# Exploring a nanobody interface with Csa5

The target is the type I-A CRISPR-associated protein Csa5 from Desulfurococcales.

Target sequence: MFEPIVSILAYLGSQKDYSYIDRLGNAIDEISIMEALRDAVRSFITICEKPESKCPSIDFQELDKSLNTLLAVISSKPREQVIKMARELSLKAYAKIKTFETSQAGG

Starting nanobody, numbered sequentially along the chain: QVQLQESGGGLVEAGGSLRLSCLGSGLDLSDLSMGWFRQAPGKEREFVASISKSGDSTNYADSVKGRFTISRDNAKNTVYLQMSSLKPEDTAVYYCAGKRDLSRNVWGQGTQVTVSS

Predicted complex (target, then binder):
Amino acid sequence: MFEPIVSILAYLGSQKDYSYIDRLGNAIDEISIMEALRDAVRSFITICEKPESKCPSIDFQELDKSLNTLLAVISSKPREQVIKMARELSLKAYAKIKTFETSQAGG
Amino acid sequence: QVQLQESGGGLVEAGGSLRLSCLGSGLDLSDLSMGWFRQAPGKEREFVASISKSGDSTNYADSVKGRFTISRDNAKNTVYLQMSSLKPEDTAVYYCAGKRDLSRNVWGQGTQVTVSS
């Protein structure tokens, strides 16, 4: 469901920018979560629009669907559940970083 | 048919200069981040320089910093690579590339640069 978001976060981590993953894992409210995700997506686009970038292929329709689903969860679920979800995304992103390090070595 | 066309390559002595041009044909370069890459025989294609679509941000490979300058002229729909203090190790086919957002690169056909010692 949120795989494109996890991939963006993990890719940024593979570029040594852990700040968005850490902001998600330490978030205490919905606004902090939304800001971290917005900033991560902006950072990903900035890096990946460069012709030298070796960014993962991400389907924009799938990303858009994932972001809309995540925002709906953020606005409809109790804060405790939203914070738990953000922590889980952060952990999944950390676990996935090695996957992009392997891809970069191969490319 | 050809969307990016490089020109300006040739044979030059070490220490010399060349300016490469990349013309967009049927492709508006002002909407694209642009870059130059090069490939020597038997080696993988490597990054040389890039420029953002606004022109405000540039990036260079360490091996060419201070010697090469990327620039763009949107009125002429053209991107340039000014090469100075050329070395034999700069010998390669030079490729122009353009990128719209997160799309795959569009590549030119390449222009040969040969630097003699």

All structures and binding outcomes here come from prediction rather than experiment.

## Mutant 1

The nanobody takes methionine in place of Ser33, alanine in place of Gly35, histidine in place of Ser50 and isoleucine in place of Leu102. As far as predicted binding goes, this is highly detrimental.

In the starting design, Ser33 in CDR1 hydrogen-bonds to the backbone of target Glu49, and Gly35 grazes target Pro51. Ser50 in CDR2 rests against that proline and hydrogen-bonds to target Glu52. Leu102 in CDR3 nestles among the target's helical residues Phe44, Ile45, Cys48 and Phe60. The mutant has no reliable pose, so its own contacts are unknown.

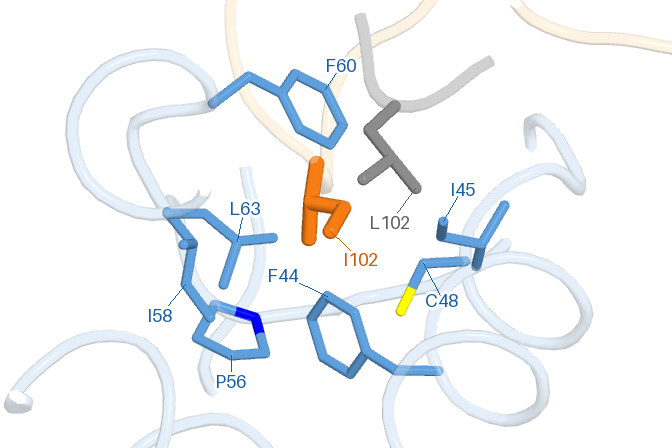
Isoleucine replacing Leu102 near target Phe44, Ile45, Cys48 and Phe60, with the old side chain gray, the new one orange and target residues blue. Each close-up shows one of several predicted models, with close polar atoms joined by dashes; the discussion ignores those that don't recur across predictions.

## Mutant 2

Phenylalanine goes in place of Ser50, Leu102 and Asn105, and alanine in place of Lys99. Introduced into this binder, they are a major predicted setback.

Lys99 in CDR3 lies along target Cys48, Glu49 and Pro51, hydrogen-bonding to the Cys48 backbone and to target Ser53. Binder Asn105 touches Pro51 and bonds to its backbone. Neither alanine nor phenylalanine offers side-chain hydrogen bonds, which may be why no convincing complex emerges.

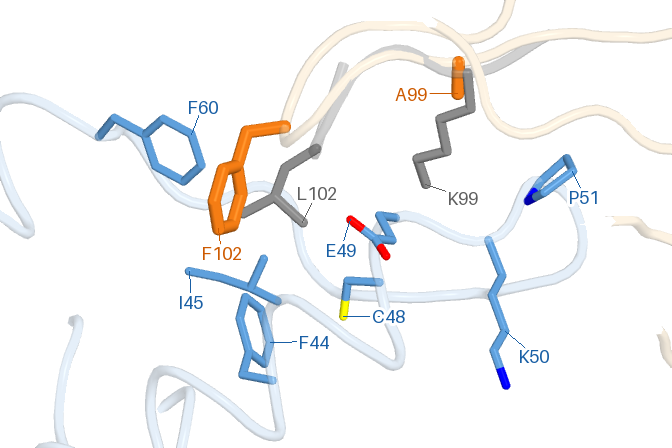
Binder Phe102 and Ala99, overlaid on the earlier pose near target Phe44, Cys48 and Pro51.

## Mutant 3

Summary for aspartate in place of Ser33, proline in place of Gly35 and Asn59, and valine in place of Leu102: a large predicted setback.

The placement becomes uncertain. Proline cannot reproduce the hydrogen bond from Asn59 in CDR2 to target Glu52, and prolines may distort the nanobody's strands. Aspartate also brings negative charge near target Glu49, while valine has less reach than leucine.

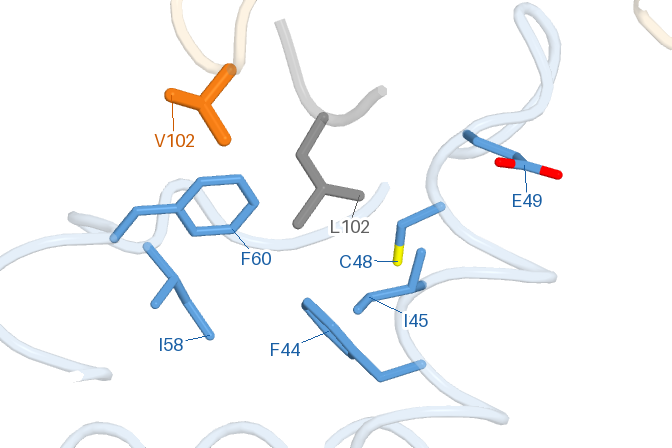
Binder Val102, overlaid on the earlier pose near target Phe44, Ile45 and Phe60.

## Mutant 4

With phenylalanine in place of Met34, alanine in place of Ser50, tyrosine in place of Lys99 and tryptophan in place of Leu102, the modelled hold on the target weakens sharply.

Met34 only brushes target Pro51, but the other positions are central. Alanine removes the hydroxyl that bonds to target Glu52, and broad rings may fit poorly where flexible lysine and leucine sit. Without a dependable pose, these remain guesses.

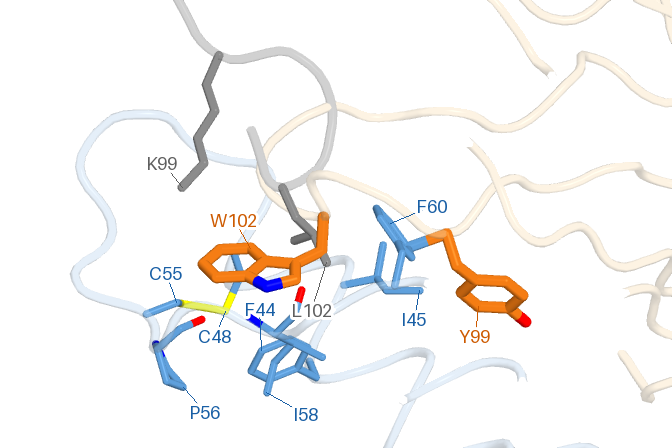
Binder Trp102 and Tyr99 with target Phe44, Cys48, Pro56 and Phe60.

## Mutant 5

Carrying arginine in place of Lys53 and Lys99, isoleucine in place of Arg100 and serine in place of Asp101, the binder is predicted to attach much more firmly.

Arg99 keeps the hydrogen bonds to target Ser53 and the Cys48 backbone, and adds bonds to the backbone of target Lys50 and Ser53. Its guanidinium group can donate in several directions, which suits a loop presenting carbonyl oxygens. Binder Leu102 now also meets target Glu49, and binder Ser103 settles against target Ser57.

Asp101 skims target Cys48 and Glu49, whereas serine skims only Cys48 and may relieve charge repulsion. Binder positions 53 and 100 make no lasting contact before or after. Arg99 is a plausible contributor, though it is not tested alone. All four substitutions carry forward in the new running best.

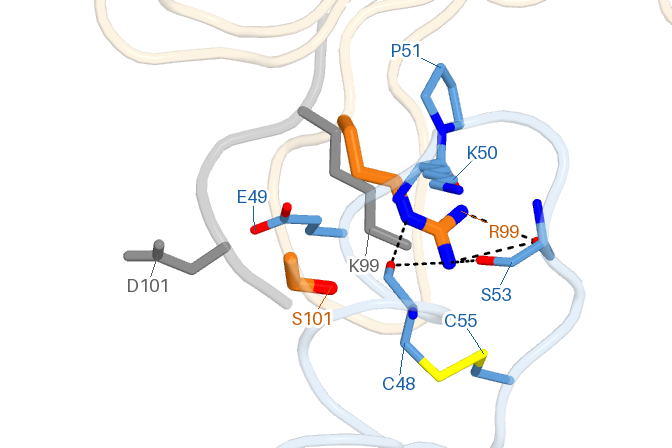
Binder Arg99 and Ser101 beside target Cys48, Glu49, Lys50 and Ser53.

## Mutant 6

The predicted affinity conferred by arginine in place of Asp31, lysine in place of Arg99 and glycine in place of Ser101 trails that of the running best.

Lysine still reaches target Glu49, Pro51 and Ser53, but loses the backbone bonds to Cys48 and Lys50. Gly101 gives up a faint touch on Cys48, and binder position 31 stays out of contact. The thinner hydrogen-bond network is a likely factor, though glycine could also loosen CDR3.

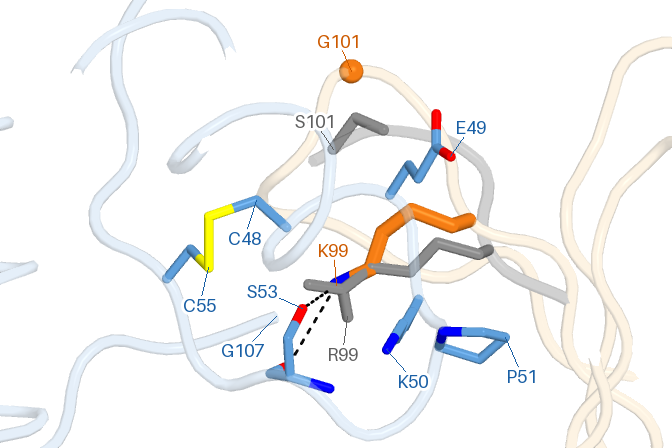
Binder Lys99 and Gly101 with target Cys48, Lys50, Pro51 and Ser53.

## Mutant 7

Here leucine goes in place of Asp31, alanine in place of Ser33 and glutamine in place of Arg104. For binding the target, the combination is predicted to be beneficial.

Ala33 gives up serine's hydrogen bond to the backbone of target Glu49 and only lightly touches Glu49 and Pro51, so that bond appears dispensable. Binder positions 31 and 104 have no steady contact in either form. The contacts do not explain the gain. All three substitutions are kept, making this the running best.

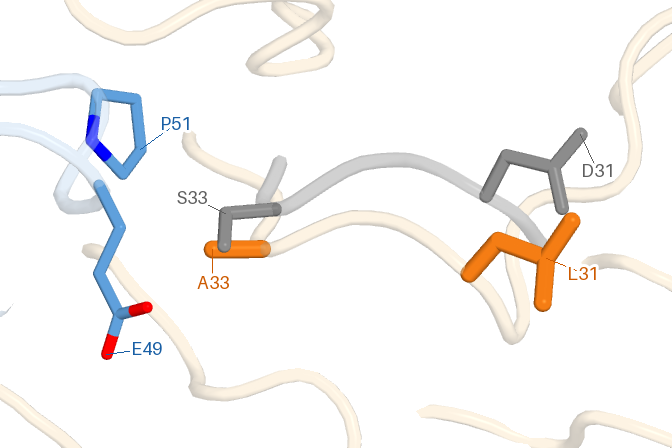
Binder Ala33 and Leu31 with target Glu49 and Pro51.

## Mutant 8

Introducing threonine in place of Gly35, aspartate in place of Asn59, lysine in place of Arg99 and tyrosine in place of Leu102 is a severe setback for predicted binding.

No trustworthy pose results. Aspartate puts a negative charge where asparagine bonds to the negative target Glu52. Threonine may crowd target Pro51, lysine offers fewer donors than arginine, and tyrosine brings a polar-tipped ring to a mostly hydrophobic patch.

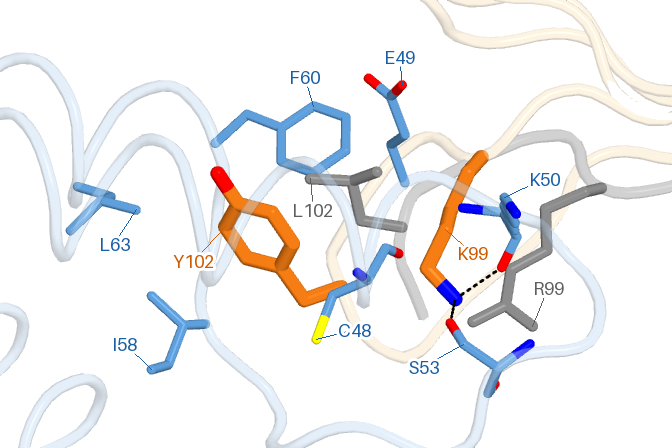
Binder Tyr102 and Lys99 with target Cys48, Glu49, Ser53 and Phe60.

## Mutant 9

Summary for aspartate in place of Ser50, isoleucine in place of Arg53 and phenylalanine in place of Leu102: a steep predicted decline.

Binder Arg53 has no stable contact to lose. Aspartate, however, could repel serine's partner, target Glu52, and phenylalanine reshapes the side chain facing target Phe44 and Phe60. The complex is too uncertain to tell these effects apart.

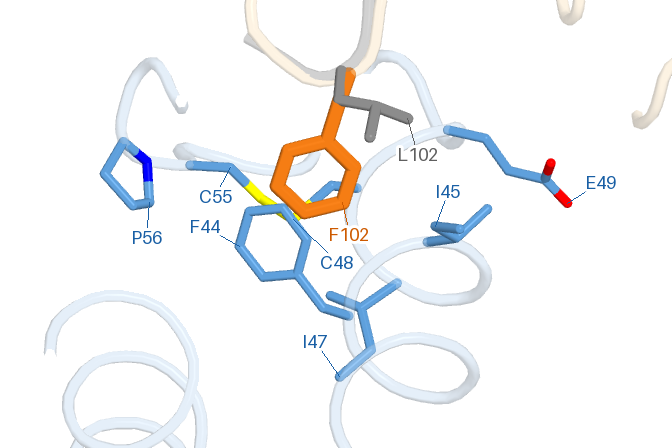
Binder Phe102, overlaid on the earlier pose near target Phe44, Ile45 and Cys48.

## Mutant 10

When tryptophan is put in place of Ser50, tyrosine in place of Ser101 and phenylalanine in place of Leu102, contact with the target should weaken greatly.

Each substitution adds bulk: against target Pro51 and Glu52, beside Cys48, and at the helical patch. Crowding could account for the absence of a credible pose. Extra hydrophobic surface helps only where there is room for it.

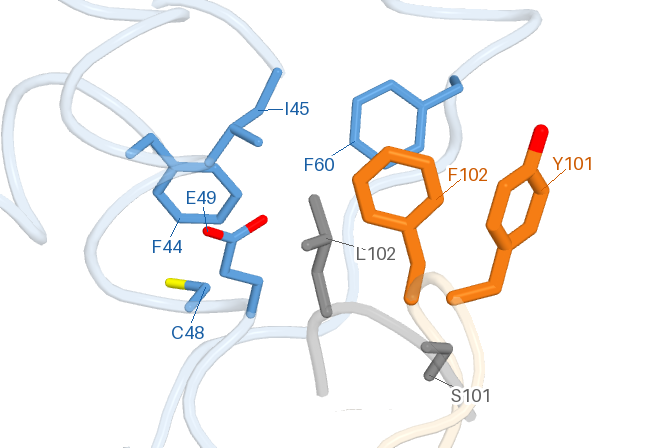
Binder Phe102 and Tyr101, overlaid on the earlier pose near target Phe44, Cys48 and Glu49.

## Mutant 11

Carrying arginine in place of Ser54, lysine in place of Arg99, aspartate in place of Ser101 and glycine in place of Gln104, the binder is expected to attach far less firmly.

The modelled contacts change little. Lys99 retains most of arginine's interactions, losing the bond to the backbone of target Ser53. Asp101 grazes target Cys48 as serine does, binder Ala33 moves against target Pro51, and binder positions 54 and 104 remain out of contact. Restored negative charge near target Glu49 or a floppier CDR3 may matter, but the contacts leave the size of the drop unexplained.

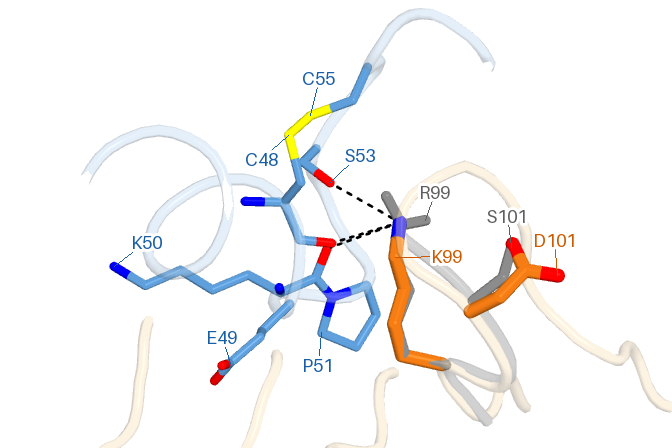
Binder Lys99 and Asp101 beside target Cys48, Glu49, Lys50 and Ser53.

## Mutant 12

The computed affinity with leucine in place of Ala33, threonine in place of Ser50 and Ser103, and isoleucine in place of Ser101 falls far below that of the running best.

Small residues give way to branched ones near target Glu49, Pro51, Cys48 and Ser57. Threonine keeps a hydroxyl that could bond to target Glu52, yet no pose is well supported. The added bulk may be too much for these close approaches.

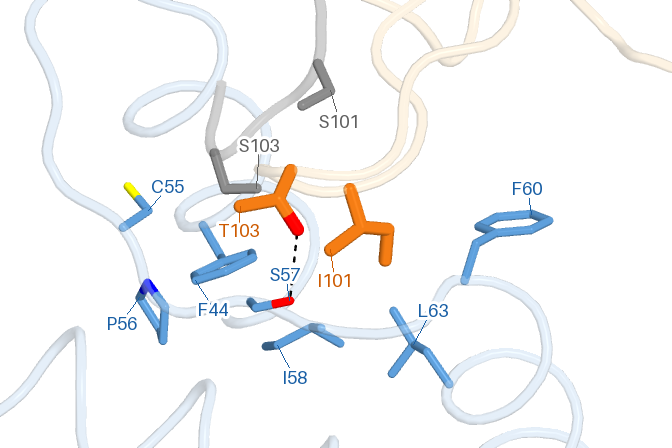
Binder Thr103 and Ile101 with target Pro56, Ser57 and Phe60.

## Mutant 13

Valine in place of Ala33, aspartate in place of Ser50 and isoleucine in place of Leu102 are, as far as modelled binding goes, strongly detrimental.

The binder finds no clear position. Aspartate again replaces a hydrogen-bond donor to target Glu52, and valine enlarges the residue near Pro51. Isoleucine is as hydrophobic as leucine but branches closer to the backbone, so it may fit the helical patch differently.

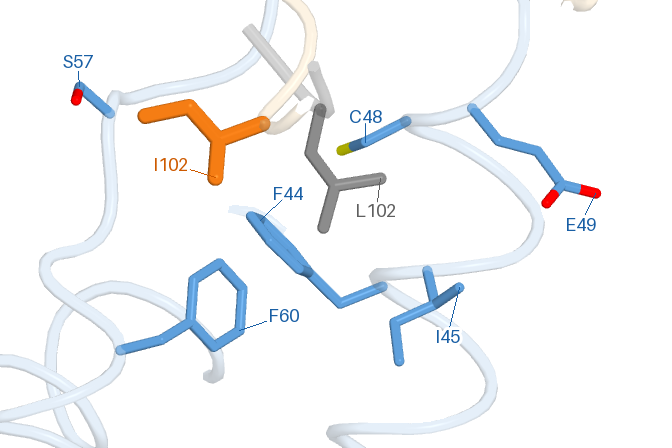
Binder Ile102, overlaid on the earlier pose near target Phe44, Ile45 and Phe60.

## Mutant 14

Introduced into this binder, histidine in place of Arg53 and Ser103 and isoleucine in place of Arg99 are a large setback for predicted binding.

Isoleucine's side chain can make none of Arg99's bonds to target Cys48, Lys50 and Ser53. That is a natural suspect for the unresolved pose, although histidine could also crowd target Ser57. Binder Arg53 has no regular partner.

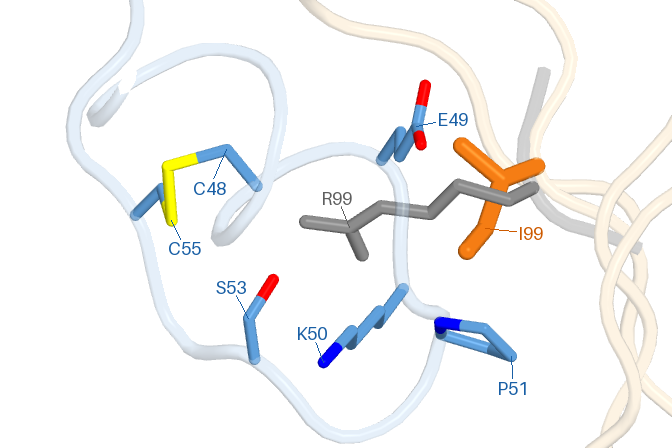
Binder Ile99, overlaid on the earlier pose near target Cys48, Lys50 and Ser53.

## Mutant 15

Summary for histidine in place of Gly35 and Asn59, glycine in place of Ser103 and aspartate in place of Asn105: a heavy predicted loss.

Aspartate cannot donate a hydrogen bond to the backbone carbonyl of target Pro51 as asparagine can. Glycine removes the side chain beside target Ser57, and the histidines add bulk near Pro51 and Glu52. No reliable structure shows which matters most.

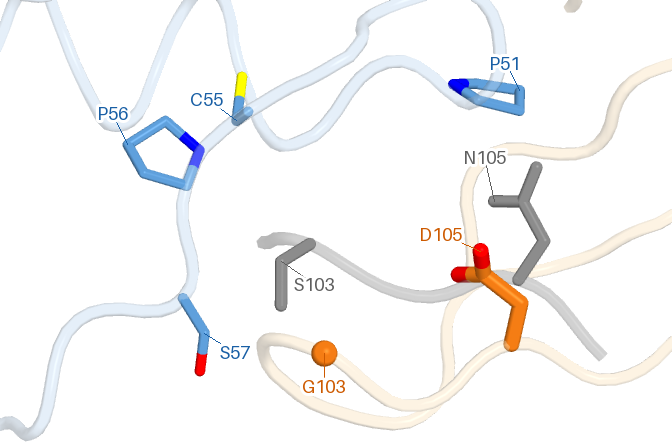
Binder Gly103 and Asp105, overlaid on the earlier pose near target Pro51 and Ser57.

## Mutant 16

When valine goes in place of Ser50, glutamate in place of Leu102 and alanine in place of Ser103, contact with the target should become much weaker.

Valine lacks a hydroxyl for target Glu52, and alanine trims the residue meeting Ser57. Glutamate places a charge against hydrophobic residues and near target Glu49, probably a costly mismatch. The binder's position is again indeterminate.

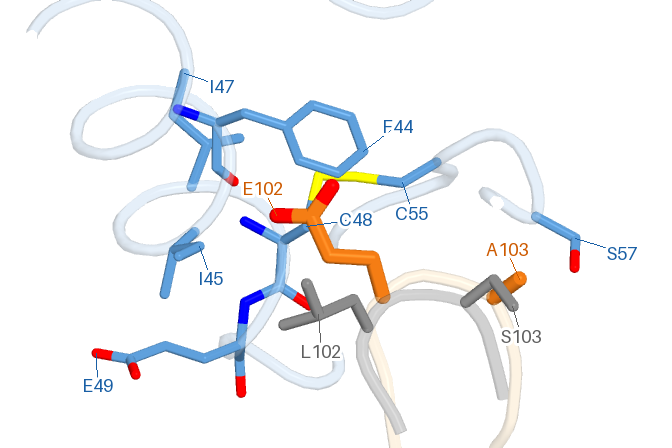
Binder Glu102 and Ala103, overlaid on the earlier pose near target Phe44, Glu49 and Ser57.

## What the target wants

Mutant 7 is the best design overall. It is predicted to bind far better than the starting nanobody, with a moderately confident interface.

Final sequence: QVQLQESGGGLVEAGGSLRLSCLGSGLDLSLLAMGWFRQAPGKEREFVASISRSGDSTNYADSVKGRFTISRDNAKNTVYLQMSSLKPEDTAVYYCAGRISLSQNVWGQGTQVTVSS

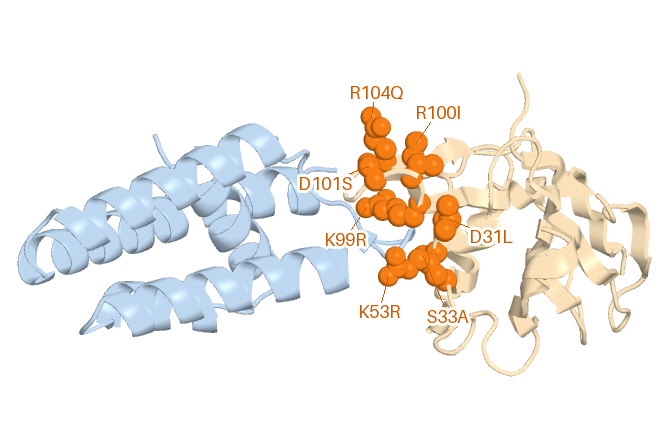
The final complex, with the target pale blue, the binder pale orange and side chains that differ from the start as orange spheres.

The predictions favor a binder that grips the target's loop around Pro51 and the neighboring helical patch. At binder position 99 they favor arginine, whose long, donor-rich side chain reaches the backbone of target Cys48, Lys50 and Ser53. Lysine can hold the site, but each return to it accompanies weaker predicted binding. At position 102 they favor leucine against target Phe44, Ile45, Cys48 and Phe60.

Around the loop, the favored residues are compact, neutral hydrogen-bond donors: binder Ser50 and Asn59 for target Glu52, and Asn105 for the Pro51 backbone. The binder's framework residues Phe37 and Phe47, never varied, provide packing against Glu52, with Phe37 also covering Pro51. Small residues appear to suit binder positions 33, 35, 101 and 103.

Every mutant that replaces Ser50 or Leu102 fares much worse, though always alongside other substitutions, so these preferences are inferences. The predictions argue against bulk at the small positions, negative charge near target Glu49 and Glu52, and removing the donors that hold the target's loop.